The starting design is a 114-residue nanobody that sits against helices, strand residues and a loop of its target, a DUF2058 family protein from Moraxellaceae. All structures and binding outcomes here are predictions from a modelled interface, not measurements.

The target, possibly one domain of the protein: CIRDRASIIQMIKQHKIVDFAGDVAYQFIDENKIKKVYLSQQVYNALVTGSLVIAKDQDQYAYLPKALAEKIDQKMKGFILINNAEKNEQTTDEEDPYAVYVIPDDLMW

The starting binder: DVQLQESGGGLVQAGGSLRLSCAASGSASDFFYLGWWRQAPGKEREFVARIYDNGIIELADSVKGRFTISIDSAENTLALQMNRLKPEDTAVYYCFAFDDDDYWGQGTQVTVSS

The two are predicted to dock like this:
Amino acid sequence: CIRDRASIIQMIKQHKIVDFAGDVAYQFIDENKIKKVYLSQQVYNALVTGSLVIAKDQDQYAYLPKALAEKIDQKMKGFILINNAEKNEQTTDEEDPYAVYVIPDDLMW
Amino acid sequence: DVQLQESGGGLVQAGGSLRLSCAASGSASDFFYLGWWRQAPGKEREFVARIYDNGIIELADSVKGRFTISIDSAENTLALQMNRLKPEDTAVYYCFAFDDDDYWGQGTQVTVSS
């Protein structure tokens, strides 16, 4: 519903992390493409542990607390990326951060 | 059901300090973040500071280096330490908690005289 979509967009704008930019590279998958952002160490660590989740509003990324992101996703699909934190928890602290990547390829080339 | 109660406001001379506290009662749920907003006469309510459940802290640019937000886990209270106060910091300060619903305190007046 258009009203519900506008309400969710406002919620993301009001509650997203603002001071996220920094020097630490973080890679994630969006629509089967690898994306890279540069984050503060604190935001990077929170994404890795899963306490923050990536949301997408059109072509903009936002970083939200996990519990809020889950409630948004329950209200309407399409704003919350299926984050890589669940895959990171399958490995040790020395885990391969790229283990959850889906690398697009053409097996017929 | 959550109730927020602020304390610590008052009158202080420019350059002085105040410490605001906010106690929460009646809540069994974890908040996504806690914070402080303020509203000066004739102006819209503006963000001052917040602390997320993962420990991330954000401060408004106008208060960076002067204000500190913290949680006192022993007293289960949210605090705002305000140093080097300026007359433009004069406002009603509101405690805020968010857990999918918005919870606001009643507000406490801070007045900074020159």
């Amino acid at each position: 519903c258009i009203r519900d979509r506008a309400s969710i967009i406002q919620m993301i704008k009001q509650h997203k992390i603002v001071d996220f930019a920094g020097d630490v590279a973080y890679q994630f998958i969006d629509e089967n493409k690898i994306k890279k952002v540069y984050l503060s160490q604190q935001v990077y660590n929170a994404l890795v542990t899963g306490s923050l989740v990536i949301a997408k509003d059109q072509d903009q990324y936002a970083y939200l607390p996990k519990a809020l992101a889950e409630k948004i996703d329950q209200k309407m699909k399409g704003f919350i990326l299926i984050n890589n934190a669940e895959k990171n928890e399958q490995t040790t602290d020395e885990e391969d951060p790229y283990a959850v990547y889906v690398i697009p390829d053409d097996l017929m080339w | 059901d959550v109730q927020l109660q602020e304390s610590g406001g008052g009158l202080v001379q420019a350059g002085g300090s105040l410490r605001l506290s906010c106690a929460a009662s009646g809540s069994a749920s974890d908040f996504f973040y806690l914070g402080w907003w303020r509203q000066a006469p004739g102006k819209e309510r503006e963000f001052v500071a917040r602390i997320y459940d993962n420990g991330i802290i954000e401060l408004a640019d106008s208060v960076k280096g002067r204000f500190t937000i913290s949680i006192d886990s022993a007293e289960n209270t949210l605090a705002l330490q305000m140093n080097r106060l300026k007359p433009e910091d004069t406002a009603v300060y509101y405690c805020f908690a968010f857990d999918d619903d918005d919870y606001w305190g009643q507000g406490t007046q801070v007045t900074v005289s020159s």

Numbering runs sequentially along each chain, without an antibody scheme. In CDR1, F32 lies against target P65, A67, L68 and K71, while Y33 hydrogen-bonds to target H15. In CDR2, R50, Y52 and E58 bond to the target backbone between Q14 and D19, and I56 nestles among target I17, Q42, V43 and L52. CDR3 sets F98 against target H15 and L68, and framework K64 forms a salt bridge with target D19. Each variant is built on and compared with the template, the best design so far.

The likely effect of F32Q+Y33N is that binding gets weaker. Small amides replace the rings that cover target H15 and the patch around P65. Lost packing is a plausible cause, but the variant cannot be placed reliably, so its contacts are unknown.

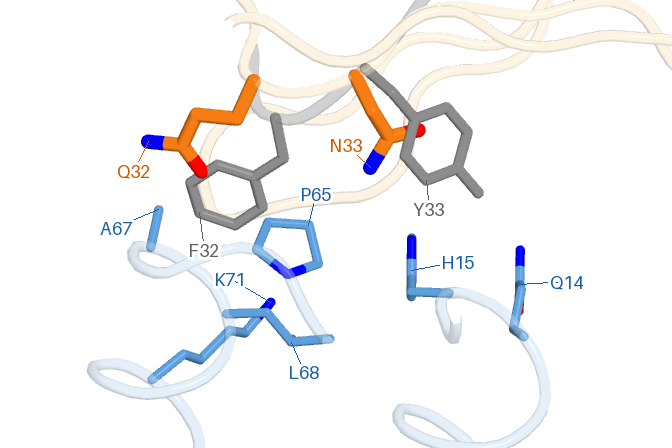
F32Q+Y33N near target H15, P65 and L68, with old side chains gray, new ones orange and target residues blue. Throughout, dashed lines are the polar contacts of just the one model drawn; only those that persist from model to model count as bonds in the text.

In silico, the affinity of R50Q+F98M declines relative to the template. Glutamine is shorter than the arginine that reaches the backbone of target Q14 and K16, and methionine lacks the flat face F98 offers target H15 and L68. No dependable pose emerges, and either edit could be responsible.

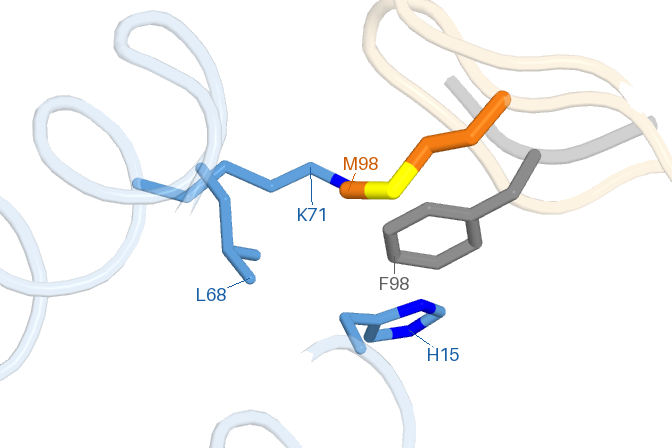
F98M beside target H15, L68 and K71.

With I56L+F98Y, the binder is likely looser than the template. Leucine moves a branch point beside target I17 and L52, while tyrosine adds a hydroxyl to the ring touching target H15 and L68. The pose is uncertain, so contacts cannot explain the loss.

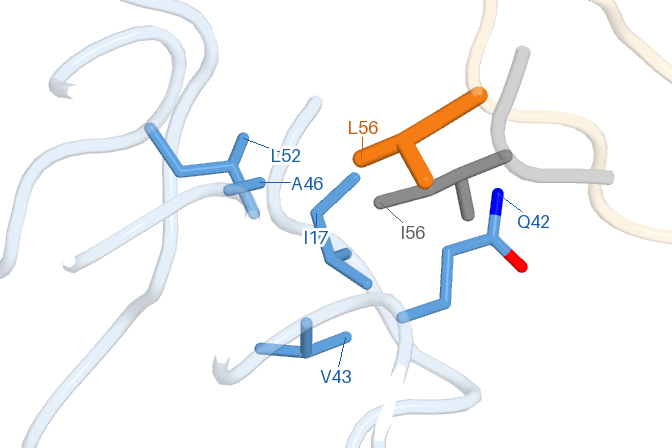
I56L among target I17, Q42, V43 and L52.

Under G55Y+F98K, predicted affinity goes down. Binder G55 bonds through its backbone to target Q42, and a bulky replacement may strain the loop. Lysine puts a charge where a ring meets hydrophobic target L68. Both concerns are inferences, as there is again no trustworthy pose.

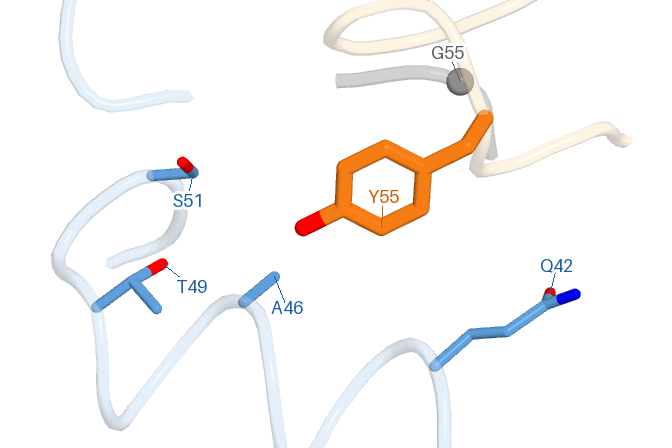
G55Y near target Q42, A46 and S51.

After N54F+I56L, the binder is expected to show a large gain in affinity, and this variant becomes the template. Position 54 trades a hydrogen bond to target S51 for packing against A46 and L52, while L56 keeps only target I17 and Q42. The binder shifts: F32 leaves target A67 for S51 and L52, D101 pairs with target K71, and K64 loses its salt bridge. Burying the nonpolar A46 and L52 patch plausibly helps, though neither edit is tested alone.

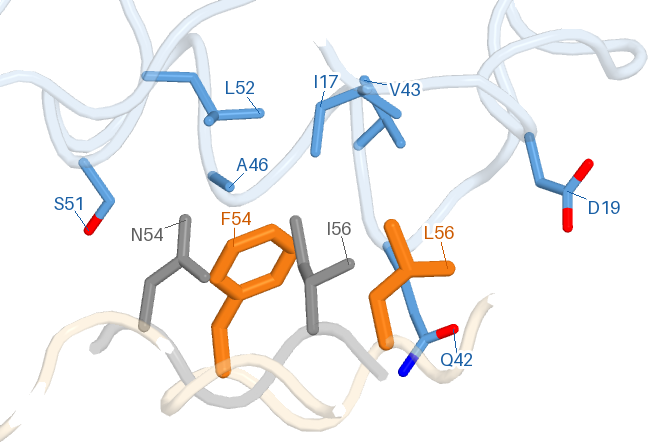
N54F+I56L with target I17, Q42, A46 and L52.

Incorporating F32K+Y52N is predicted to reduce affinity. F32 rests on target S51, L52 and P65, whereas lysine only grazes P65. Likewise, N52 scarcely reaches target I17, which the tyrosine covers. These polar replacements seem to leave nonpolar surface uncovered, and binder R50 also loses its bond to target Q14.

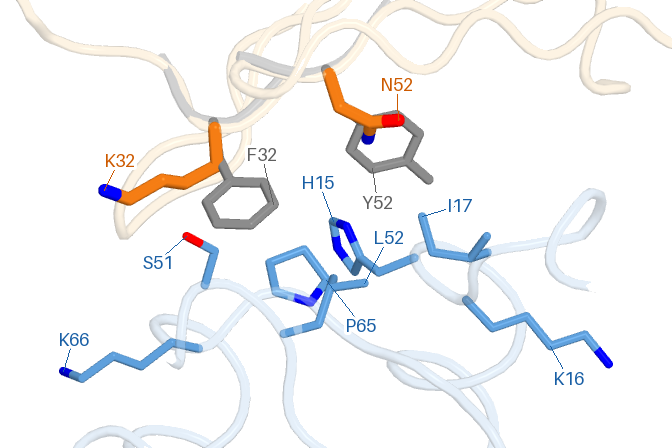
F32K+Y52N near target I17, L52 and P65.

The likely effect of Y52F+E58W is that binding gets much weaker. Position 52 touches target I17 with either ring. E58, however, hydrogen-bonds to the backbone of target V18 and D19, whereas tryptophan merely leans on V18. A carboxylate can accept bonds from backbone NH groups as an indole cannot, which makes position 58 the likelier cause.

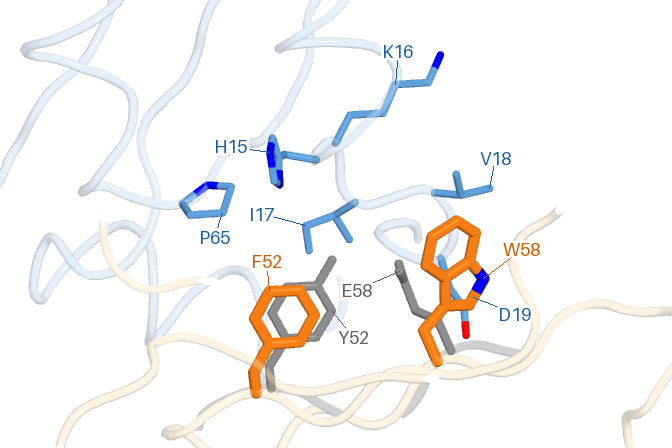
Y52F+E58W along target I17, V18 and D19.

In silico, the affinity of F54V+D100E falls far below the template's. Valine touches target S51 but gives up A46 and L52, and as the binder shifts, F32 slides off target S51, L52 and P65 onto A67. E100 gains a salt bridge with target K71, and binder Y52 gains backbone bonds, but these apparently cannot repay the lost packing.

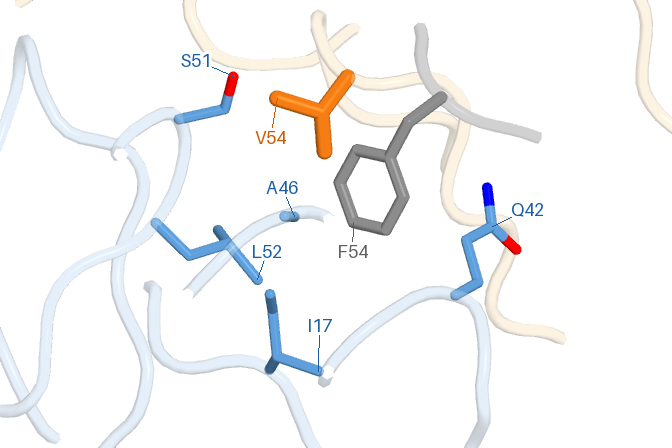
F54V beside target A46, S51 and L52.

With F96T+D100Y, the binder is likely looser than the template. F96 lies against target H15, while threonine finds no lasting partner. Y100 keeps the backbone bond to target K71 and adds contact with A67, so the missing ring at 96 is the more evident cost.

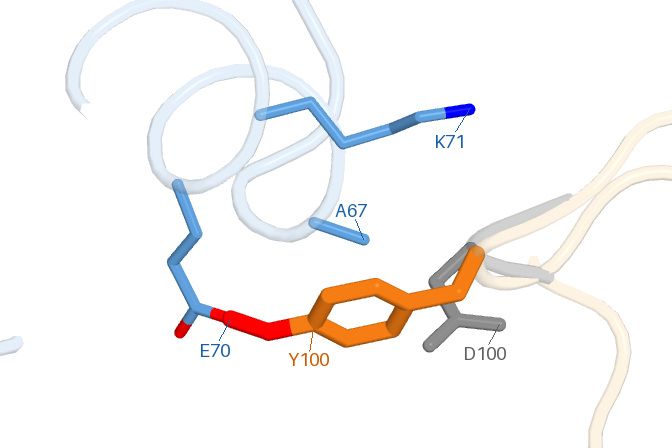
D100Y near target A67, E70 and K71.

Under F32H+F54N, modelled affinity goes down sharply. Both phenylalanines touch target L52 in the template, and both give way to more polar residues. Uncovering that patch could explain the drop, but the model settles on no clear pose and the edits cannot be separated.

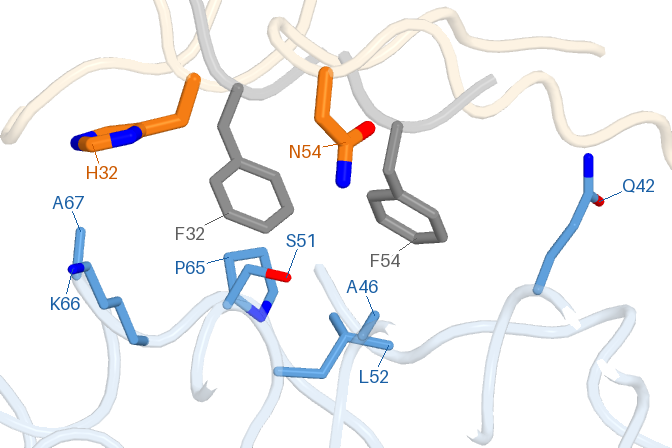
F32H+F54N with target A46, L52, P65 and A67.

After F54Y+F98L, the binder is expected to show a large loss in affinity. Tyrosine brings a hydroxyl toward nonpolar target A46 and L52, and leucine removes the ring spanning target H15, P65, A67 and L68. Burying an unpaired hydroxyl is generally costly, but without a reliable pose that remains conjecture here.

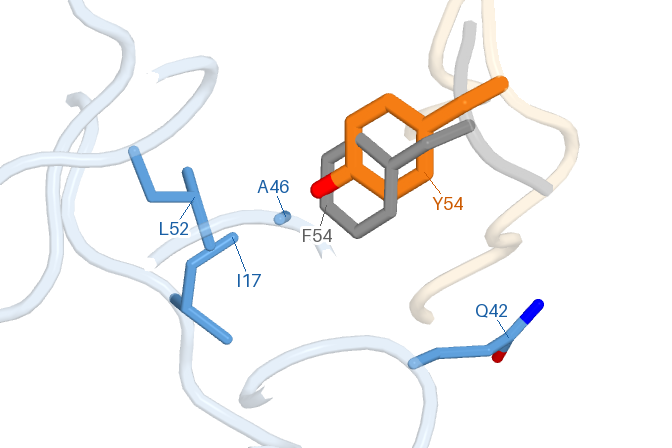
F54Y near target Q42, A46 and L52.

Incorporating F32H+E58D is predicted to boost affinity, and both edits join the template. The shorter aspartate keeps the backbone bonds to target V18 and D19 without crowding D19's negative charge, which may relieve repulsion. H32 rests on target A67 instead of S51, L52 and P65. In the shifted pose, binder F47 meets target V18 and binder Y52 gains target H15 and P65, although the bond from G55 and the salt bridge from D101 disappear.

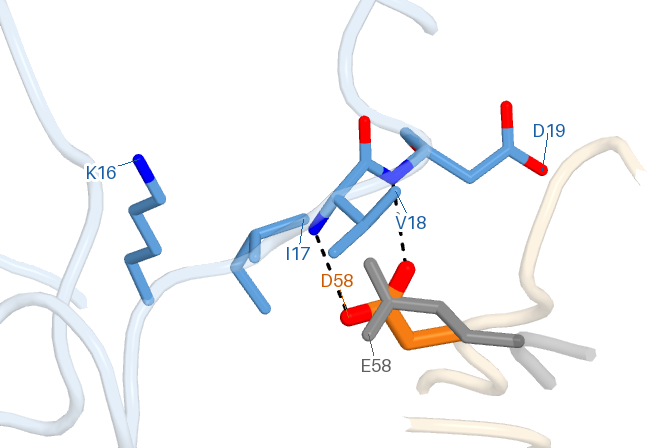
E58D beside target I17, V18 and D19.

The likely effect of A28V+Y52F is that binding gets stronger, so this pair is carried forward too. Position 28 has no persistent target contact before or after. F52 gives up the hydroxyl's bond to the backbone of target H15 yet stays against I17 and P65. The ring seems sufficient, but the contacts do not explain the gain.

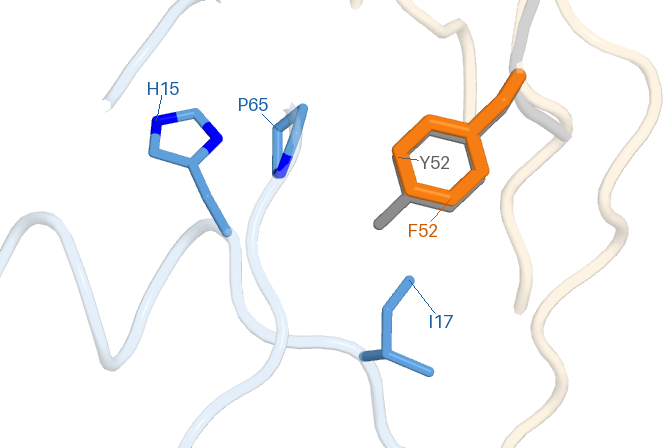
Y52F with target H15, I17 and P65.

In silico, the affinity of D58W+F98S declines steeply. The edits remove both the carboxylate that holds the backbone of target V18 and D19 and the ring covering target H15, A67 and L68. Either loss could matter, and no credible pose is available to distinguish them.

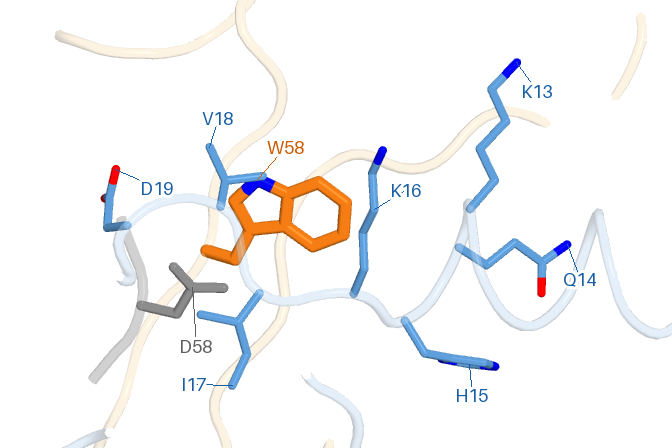
D58W along the target stretch from K13 to D19.

With D53K+D100E, the binder is likely on par with the template, which stays unchanged. Position 53 makes no steady contact with either charge. Position 100 bonds to target K71 through its own backbone, which glutamate preserves. New contacts from binder D101 to target K71 and binder W104 to target Q14 bring no evident net benefit.

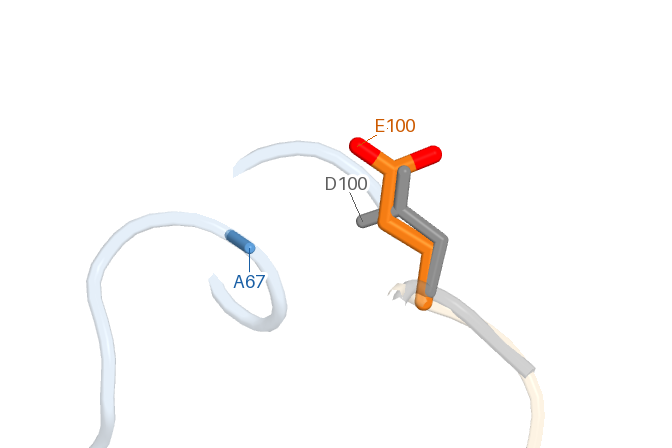
D100E near target A67.

Under Y33D+D102G, computed affinity goes down. D33 still hydrogen-bonds to target H15 but lacks the tyrosine's packing, and glycine drops the bond from position 102 to the same histidine. Binder R50 now leans on H15, apparently too little to compensate.

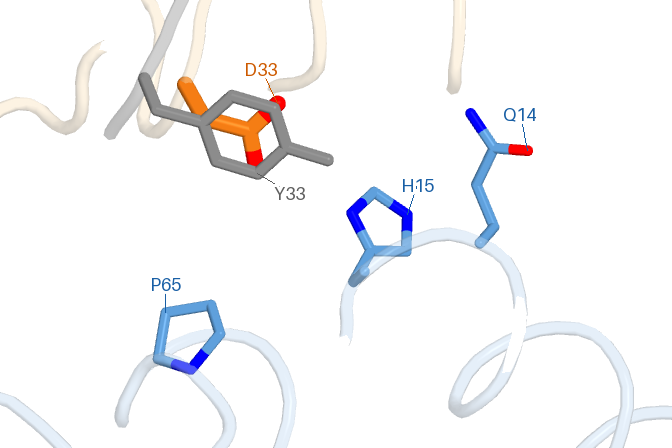
Y33D beside target Q14, H15 and P65.

After F54N+D58N, the binder is expected to show a large loss in affinity. N54 only brushes target S51, abandoning A46 and L52. N58 retains the backbone bond to target V18 but not to D19. Both sites thus appear weakened, despite additions elsewhere such as a salt bridge from binder E44 to target K13.

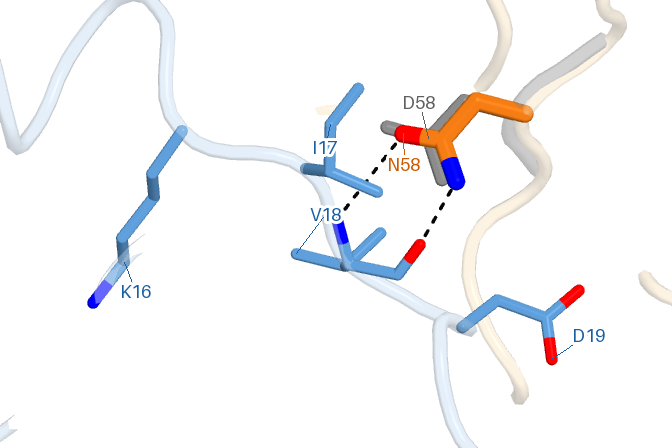
D58N next to target I17, V18 and D19.

Incorporating F54L+D102L is predicted to reduce affinity greatly. L54 loses target A46 and L52 and hardly reaches S51, suggesting that hydrophobicity without the ring's reach is insufficient. L102 swaps a hydrogen bond to target H15 for packing, and binder R50 and F96 lose contact with target Q14, so the cost may be shared.

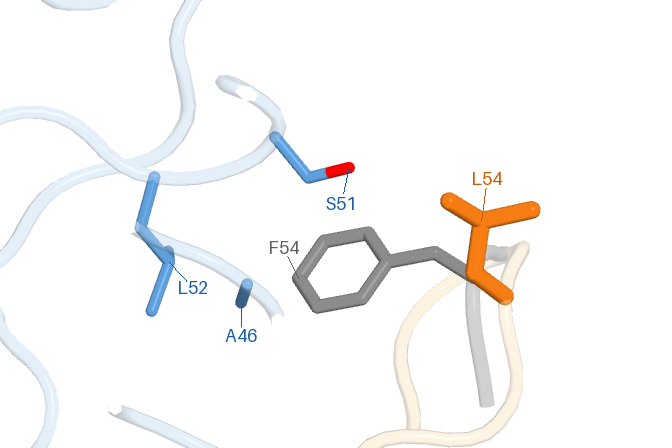
F54L with target A46, S51 and L52.

The likely effect of L56I+D58E, which restores two starting residues, is that binding gets much weaker. Isoleucine keeps target Q42 but loses I17 and V43. Glutamate preserves the backbone bonds but again brings its charge close to target D19. Binder W37, F47 and F52 also lose contacts, suggesting that small changes in branching and length spread across the interface.

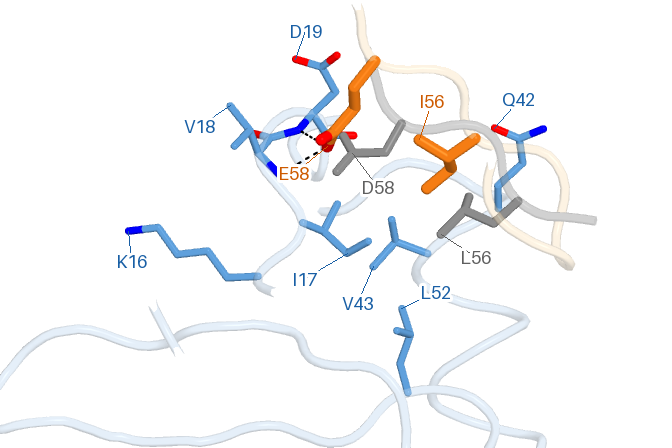
L56I+D58E among target I17, D19, Q42 and V43.

The best design overall is the last template, A28V+F32H+Y52F+N54F+I56L+E58D. It is predicted to bind far more strongly than the start, and its interface is modelled with confidence.

Its sequence is: DVQLQESGGGLVQAGGSLRLSCAASGSVSDFHYLGWWRQAPGKEREFVARIFDFGLIDLADSVKGRFTISIDSAENTLALQMNRLKPEDTAVYYCFAFDDDDYWGQGTQVTVSS

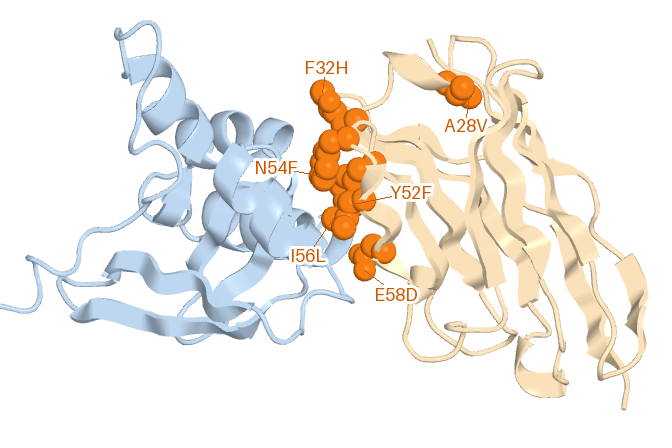
The final complex, with the target pale blue, the binder pale orange and side chains that differ from the start as orange spheres.

Because the edits come in pairs, preferences at single positions are inferences. The predictions most clearly favor phenylalanine at binder position 54, covering target A46, S51 and L52. Alongside it, they favor leucine at 56 against target I17, Q42 and V43, and a ring at 52, with no need for a hydroxyl, over target I17 and P65. At 58 they favor aspartate, which bonds to the backbone of target V18 and D19 while keeping clear of D19's charge.

Around target Q14 and H15, the predictions favor keeping binder rings Y33, F96 and F98, together with the hydrogen bonds from R50 and D102. Histidine is accommodated at binder position 32, while 53 and 100 appear more tolerant of change. They disfavor smaller or more polar residues at 54, longer or uncharged ones at 58, and trading aromatic packing for polar contacts, since an added salt bridge does not rescue the variants that uncover target A46 and L52.